Biochemist: The target is a Spore Coat Protein U domain-containing protein from Gammaproteobacteria, or possibly one domain of it, and the binder is a 79-residue minibinder.

Target: MRKIAFAAAIAAATTAGIAQADTSVEVPLNGTLAKECAISAYLNGPFDALDMKSTEKQGAESVTVNCNYGGSASVTFASANAGKMVSDNSEVPYQLIVSGSGSPFANGVSLATAQTWNGWPTVANNDQSRSLSVKLDSAATVAGDYSDNITVSVAAN

Starting binder: EPSIPIGPGNKIPVDENHILVIVVSKIKQQAIIFYLRRTSRGYMLSPEFTIEKEELPELEKIAEEIAEKLREELRRLRQ

Structure prediction before any mutation:
């Protein structure tokens, strides 16, 4: 029987081969969340009144990084006045000290140029804080109002 | 890149949760006015404003004008 064998072959093809034909459709869903970091500080004022006659470590401003991923972030420190406390007639260089495990600046660094710590630890959506302090290279000897600012910025790695 | 200014910048309150911080660079003959928002983690940067050499003599006036414009915008958003 050619008709029966043909009908059976069609039925087998429709059940076996057509069984791959879906009564449903897959709609792929995908999305990406980029790495992001935030940086904050309380600005509590320990740097507002440095003792210009002291060469001991001073200040203790906590800086907090919070990233949406785990690993590390790059944190850059840039002085407005090239790593110096500046008055009208005098300048006093200082070292930035950044506390904490893994800090390359735990013993001080000059901000004559911007300095980056590319290993600031991150844990997804958790605060990671370090304390910033300064140490004057020498005591000031000229009267004046001395100031500087450090801009601290963060980039995701 | 998010950033925060550390140091003895002049601070101008905008409202109870917002301040301006003025940072002067004598070397660059510029100032930057940082607009900061208070959060549970401390202050965080919103936009910043650069003040060039020619406008430095008016820096305090410009900063207060910015603060007042920001106060007006904050009132509008709270309605």
């Amino acid at each position: 029987m050619r008709k029966i064998a043909f009908a059976a072959a069609i039925a087998a093809a429709t059940t076996a081969g057509i069984a791959q034909a879906d009564t449903s459709v897959e709609v792929p869903l995908n999305g990406t969340l980029a790495k992001e970091c935030a940086i904050s500080a309380y600005l509590n004022g320990p740097f507002d009144a440095l003792d210009m006659k002291s060469t001991e470590k001073q200040g203790a401003e906590s800086v907090t990084v919070n990233c949406n991923y785990g690993g590390s972030a790059s944190v850059t420190f840039a002085s407005a006045n090239a790593g110096k406390m500046v008055s009208d007639n005098s300048e006093v260089p200082y070292q930035l000290i950044v506390s904490g495990s893994g800090s390359p600046f735990a013993n001080g660094v000059s901000l004559a140029t911007a300095q980056t710590w590319n290993g600031w630890p991150t844990v997804a959506n958790n605060d990671q804080s370090r304390s910033l302090s300064v140490k004057l290279d020498s005591a000031a000897t000229v009267a004046g109002d001395y100031s500087d600012n450090i801009t601290v910025s963060v980039a995701a790695n | 890149e998010p950033s925060i200014p550390i140091g003895p910048g002049n601070k101008i309150p905008v409202d109870e949760n917002h301040i301006l911080v003025i940072v002067v660079s004598k070397i660059k003959q510029q100032a930057i006015i940082f607009y900061l928002r208070r959060t549970s983690r401390g202050y965080m940067l919103s936009p910043e404003f650069t003040i060039e050499k020619e406008e430095l003599p008016e820096l305090e006036k410009i900063a207060e004008e910015i603060a007042e414009k920001l106060r007006e915008e904050l009132r509008r958003l709270r309605q």

Where is the site?

Structural biologist: Mainly along two target strands. The binder's first strand pairs with the backbone at target I150, V152 and V154, and its fifth strand with target A41. Binder loops reach target A80, N81 and D127. All structures and outcomes here are computed, not measured.

Biochemist: Step one changes the binder by K26L+R41V+G42V. K26 and R41 form salt bridges with target D88 and D127, while G42 grazes target S40 to Y42. Verdict?

Structural biologist: Predicted to be strongly detrimental, so the start remains the baseline. No reliable complex emerges. Lost charge pairing or a stiffer loop could be responsible.

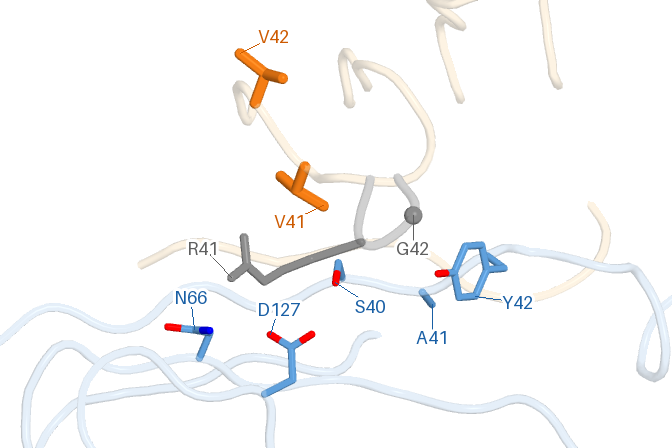
R41V+G42V overlaid on the earlier pose near target S40, Y42 and D127, with old side chains gray, new ones orange and target residues blue. Dashes in these pictures mark polar contacts in a single prediction; only those that persist from model to model count as bonds in the text.

Biochemist: Next, P2L+I27V. P2 pairs with and rests against target V154, and I27 leans on target N81. Should these go into affinity maturation?

Structural biologist: Not as a pair; predicted binding falls sharply. The binder has no dependable placement, so contacts cannot explain why.

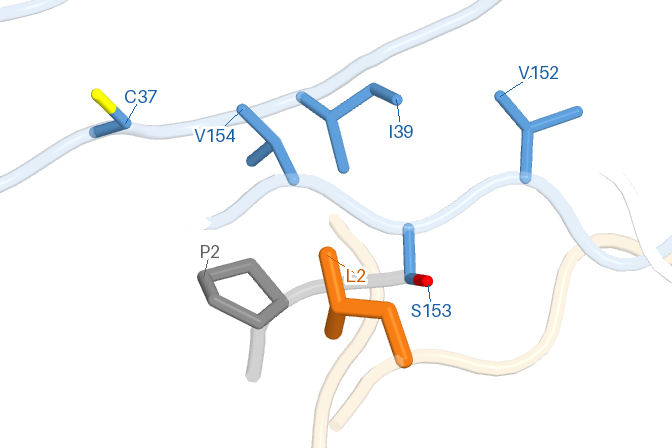
P2L overlaid on the earlier pose near target C37, I39 and V154.

Biochemist: How does I27Q+M44I alter recognition? I27 meets target N81, and M44 lies against target S40.

Structural biologist: Predicted recognition worsens greatly, and the docking becomes uncertain. Either the polar glutamine or the branched isoleucine might fit poorly.

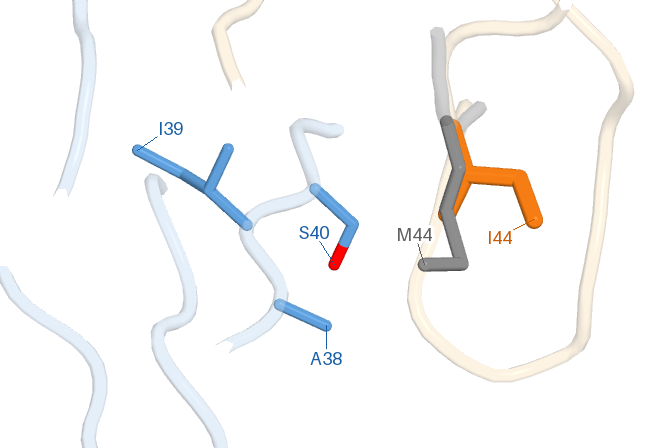
M44I beside target A38, I39 and S40.

Biochemist: V23N+M44F replaces the valine against target N149 and that same methionine. Verdict?

Structural biologist: Highly detrimental in the prediction, with no trustworthy arrangement. Asparagine is a poorer strand former than valine, and phenylalanine is less adaptable than methionine; either may matter.

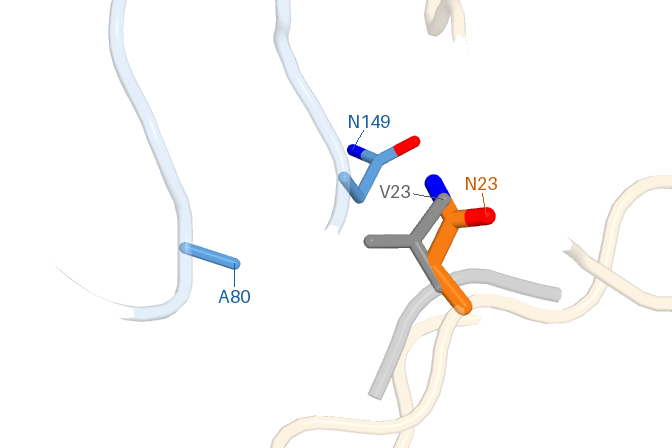
V23N near target A80 and N149.

Biochemist: Should S3E+I4M+F34M go forward? S3 touches target S153, I4 sits against target I39 and A41 while pairing with V152, and F34 covers target T151.

Structural biologist: No; they are expected to undermine binding badly. The complex is unresolved. Flexible methionines may fill these places less well than isoleucine and an aromatic ring, though the new charge could also contribute.

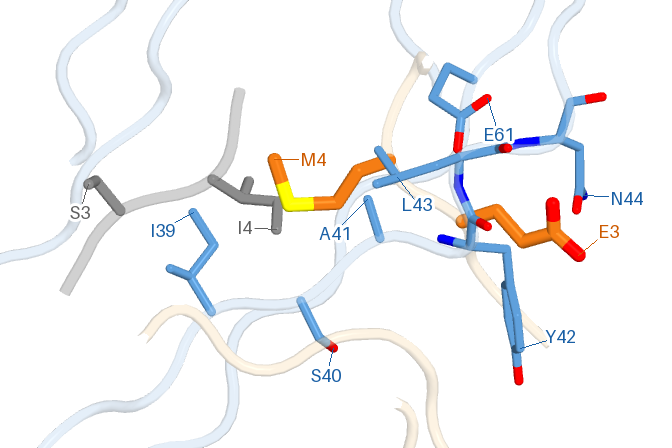
S3E+I4M overlaid on the earlier pose near target I39, A41 and E61.

Biochemist: What does R41K+L45A+S46L do to recognition? R41 contacts target S40 and D127, while L45 and S46 have no consistent partner.

Structural biologist: Predicted recognition improves, and this becomes the baseline. K41 keeps the salt bridge to target D127, A45 pairs with the backbone of target I39, and L46 stays off the interface. Binder P8 trades target S147 for a hydrogen bond to N149, while K26 loses its bonds to target N81 and D88. Longer strand pairing plausibly helps, but no change is isolated.

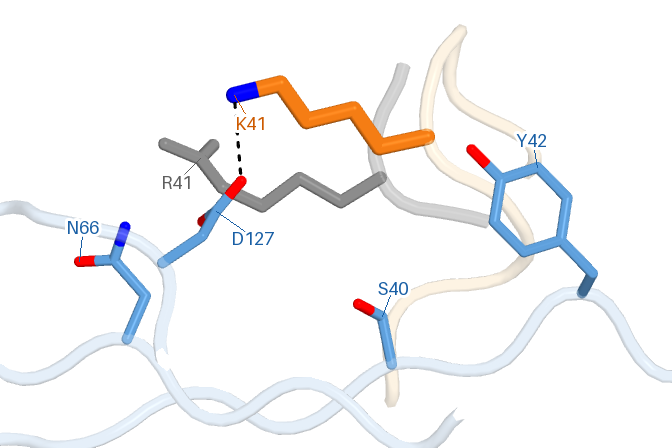
R41K near target S40, Y42 and D127.

Biochemist: Now P5A+P8L. P5 only brushes target L43, N149 and I150, and P8 has that backbone bond to N149. Verdict?

Structural biologist: A large predicted loss, without a credible docking. Removing both prolines may loosen this segment, or leucine may be too bulky at position 8.

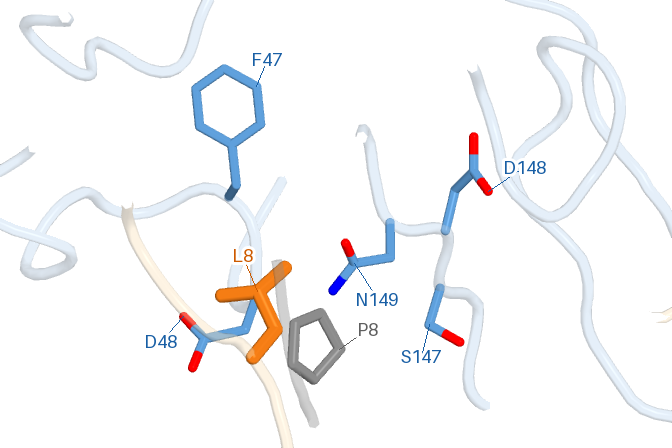
P8L overlaid on the earlier pose near target F47, D48 and N149.

Biochemist: Does K28P+K41Y belong in the maturation round? K28 skims target S79, and K41 pairs with target D127.

Structural biologist: No; modelled binding weakens. P28 has no stable contact, Y41 merely grazes the target, and binder I27 leaves target N81. Tyrosine cannot replace the salt bridge, which likely contributes.

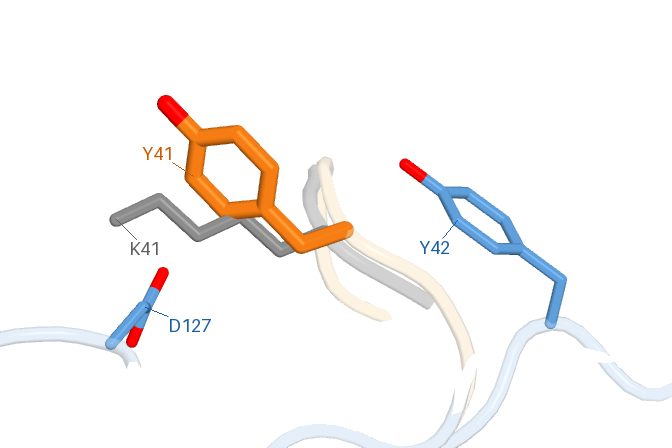
K41Y near target Y42 and D127.

Biochemist: How is recognition affected by E1R+I6R? E1 touches target A155. I6 nestles against target F47, E61 and I150, pairing with I150's backbone.

Structural biologist: It is predicted to deteriorate severely, with no convincing complex. Despite nearby target E61, position 6 faces largely nonpolar groups, where burying arginine would probably be costly.

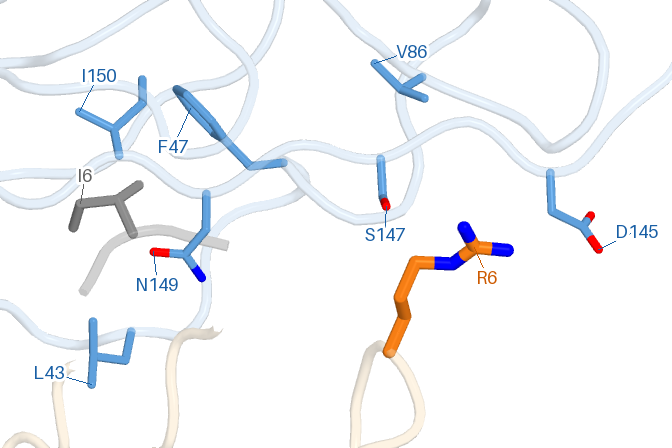
I6R overlaid on the earlier pose near target L43, F47 and I150.

Biochemist: Verdict on P8S+Y43E? P8 bonds to target N149, and Y43 pairs with target A41 while lying on target L43.

Structural biologist: Very detrimental, as computed. Yet both backbone interactions survive, E43 still touches target L43 and adds a hydrogen bond to its backbone, and binder L36 reaches it too. The contacts don't explain the drop; perhaps a carboxylate suits that leucine less than a ring does.

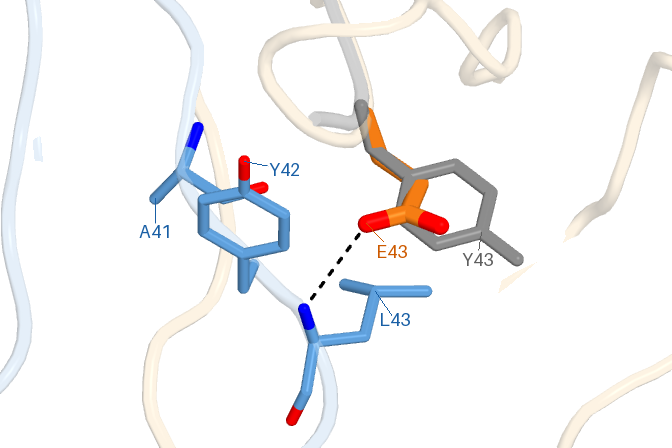
Y43E beside target A41, Y42 and L43.

Biochemist: Should I27V+K28T be taken along? I27 rests on target N81, and K28 is just within reach of target S79.

Structural biologist: Yes; predicted binding rises, making this the baseline. V27 settles on target A82, T28 has no lasting contact, and binder K26 pairs with the backbone of target A80. Smaller side chains may let the loop seat better. I27V was also in the unfavorable second step, so context seems to matter.

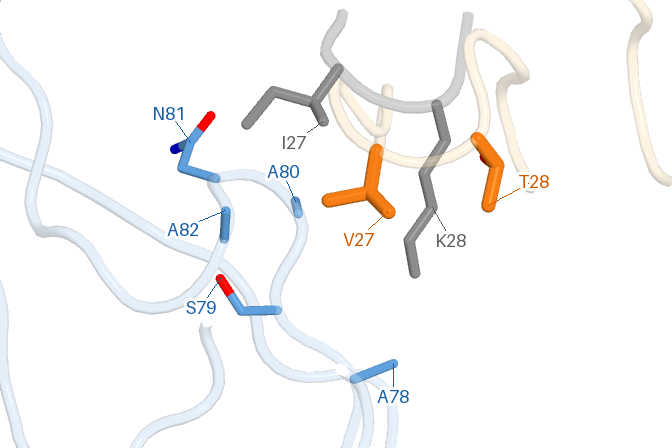
I27V+K28T near target S79 to A82.

Biochemist: How about recognition with I6L+S40D+A45K? I6 meets target F47, E61 and I150, binder S40 grazes target Y42, and A45 pairs with target I39.

Structural biologist: Much worse, by prediction. L6 keeps its backbone pairing but shifts from target F47 toward V63 and V152. D40 gains a backbone bond to target Y42, while K45 loses target I39. Gains elsewhere, such as binder K26 on target V86, apparently cannot offset the altered packing and shorter pairing.

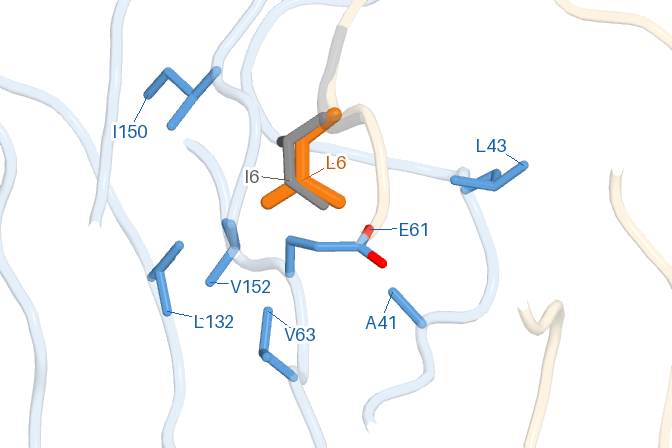
I6L among target E61, V63, I150 and V152.

Biochemist: Then E1D+I4Q. E1 touches target A155, and I4 lies against target I39 and L43 and pairs with V152. Verdict?

Structural biologist: Heavily detrimental in the model, which finds no secure placement. A polar amide among those hydrocarbon side chains is the likelier culprit, though not a proven one.

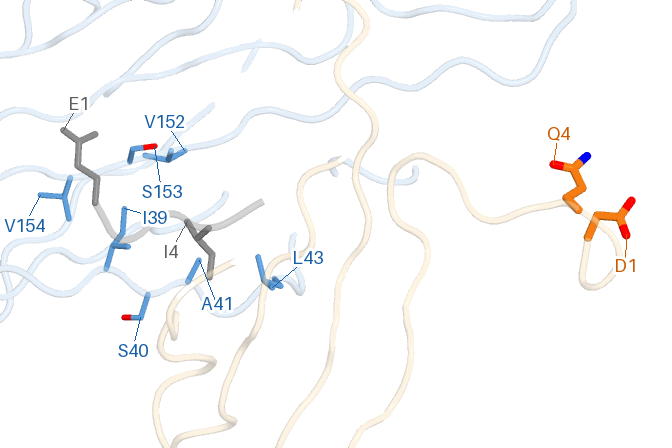
E1D+I4Q overlaid on the earlier pose near target I39, L43 and V152.

Biochemist: Would you advance S3Y+Y43L? S3 contacts target S153, and Y43 contacts target A41 and L43.

Structural biologist: No; expected binding drops steeply, and the docking is unreliable. Tyrosine may crowd position 3. Or position 43 may need its ring, since variants with glutamate and leucine both fare poorly.

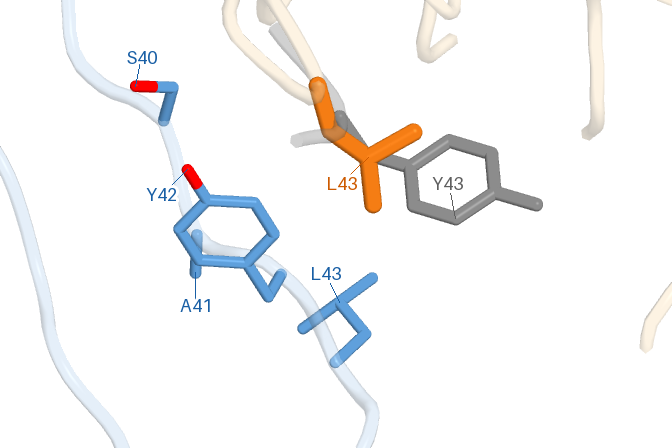
Y43L overlaid on the earlier pose near target A41, Y42 and L43.

Biochemist: How does K26R+K41R alter recognition? K26 pairs with target A80 and leans on N81, and K41 bridges to target D127.

Structural biologist: Predicted recognition worsens. R41 preserves the salt bridge and binder I4 gains target A41, but R26 loses the A80 pairing and hardly reaches N81. That loosened loop seems the likelier cause, even with the charge conserved.

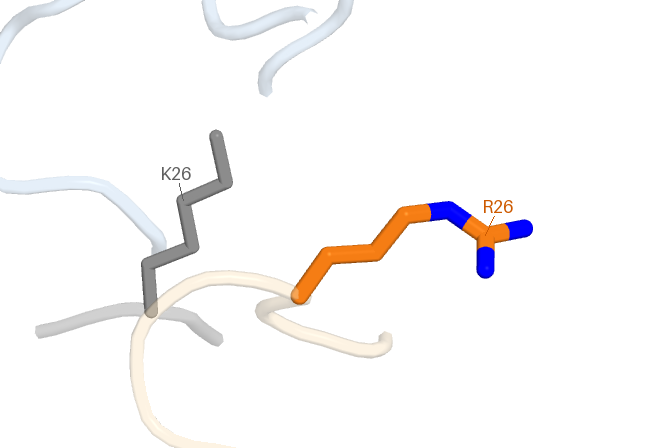
K26R, with the old binder overlaid on the new pose and no target residue near enough to draw.

Biochemist: Verdict on P2L+P8G? P2 pairs with and rests on target V154, while P8 touches target D48 and bonds to N149.

Structural biologist: Predicted to be beneficial, so it becomes the baseline. L2 retains the V154 pairing, and G8 keeps its N149 bond while adding backbone pairing with target D148. Binder S3 now hydrogen-bonds to target S153, and E1 moves there from A155. Glycine has the backbone NH that proline lacks, and its flexibility may help extend the pairing. P2L also appeared in step two, so it cannot be called helpful alone.

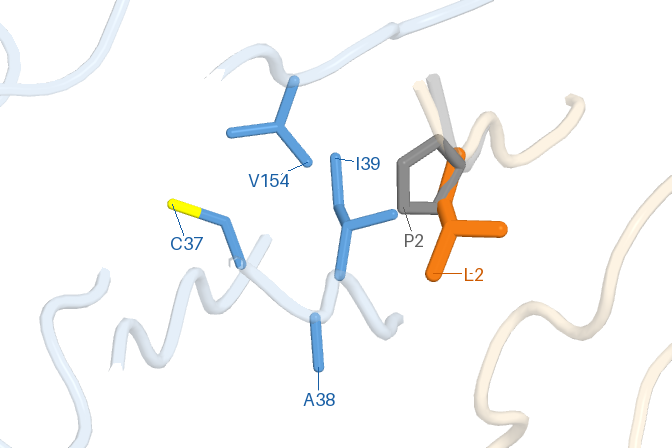
P2L near target C37, I39 and V154.

Biochemist: Should I6L+K26G enter maturation? I6 sits against target F47 and E61, and K26 contacts target A80 and N81.

Structural biologist: No; computed binding suffers greatly, leaving no well-defined complex. Both variants with L6 do badly, hinting that isoleucine's shape matters, although glycine could also slacken the loop.

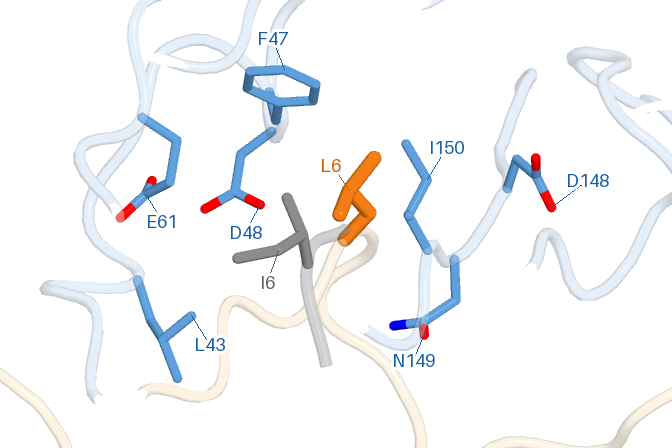
I6L overlaid on the earlier pose near target F47, E61 and I150.

Biochemist: What happens to recognition with V24W+G42L? V24 lightly touches target A80, and G42 does the same with target A41 and Y42.

Structural biologist: It declines in the prediction. W24 adds no real contact. L42 presses on target S40, A41 and Y42, but binder K41 gives up its D127 salt bridge for target Y42, and I4 loses target V63. The added bulk may displace more useful interactions.

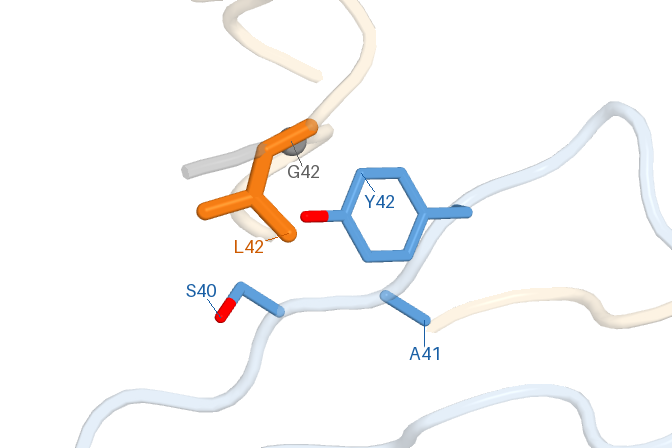
G42L beside target S40, A41 and Y42.

Biochemist: And L2G+I4E? L2 pairs with target V154, and I4 pairs with target V152 while fitting against I39, S40, A41 and V63. Verdict?

Structural biologist: Strongly detrimental, as predicted, with no believable docking. Glutamate would bury a charge in a greasy patch, and glycine may fray the strand.

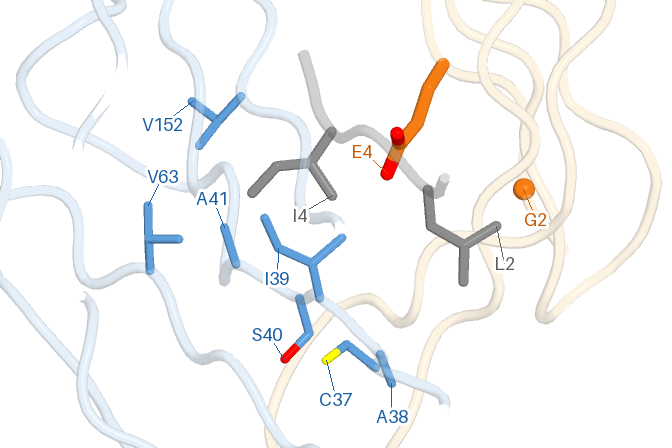
L2G+I4E overlaid on the earlier pose near target I39, V63 and V152.

Biochemist: Which design is best overall?

Structural biologist: The one carrying R41K+L45A+S46L, I27V+K28T and P2L+P8G. Its modelled interface is confident, and its predicted binding is far better than the start's.

Final binder: ELSIPIGGGNKIPVDENHILVIVVSKVTQQAIIFYLRRTSKGYMALPEFTIEKEELPELEKIAEEIAEKLREELRRLRQ

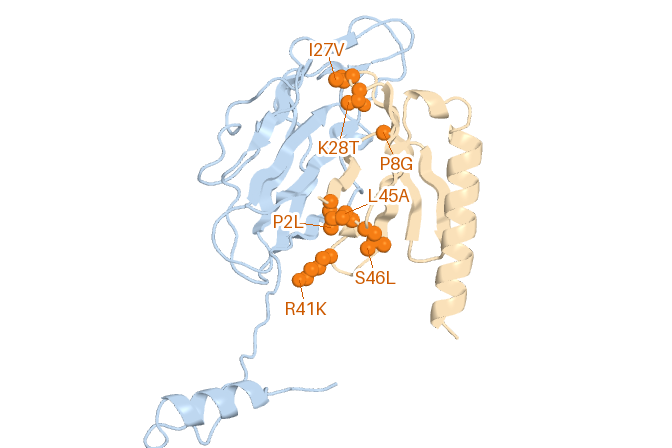
The whole final complex, with the target pale blue, the binder pale orange and side chains that differ from the start as orange spheres.

Biochemist: So what does this target want from a binder?

Structural biologist: The predictions favor extended backbone pairing on both sides of the site. Binder L2, I4, I6 and G8 pair with target V154, V152, I150 and D148, while binder Y43 and A45 pair with target A41 and I39.

For side chains, they favor isoleucine at binder positions 4 and 6, against the nonpolar surface of target I39, V63 and F47, and tyrosine at 43 over target L43. They also favor serine at 3, small residues at 8, 42 and 45, and a positive charge at 41 for target D127. Binder K26 and V27 hold the loop against target A80 to A82, while V23 and F34 cover target N149 and T151.

Avoid polar or charged groups at 4 and 6, bulk at 42, and swaps that cost backbone pairing, however conservative they look. Since every step combines changes, these single-position preferences remain inferences.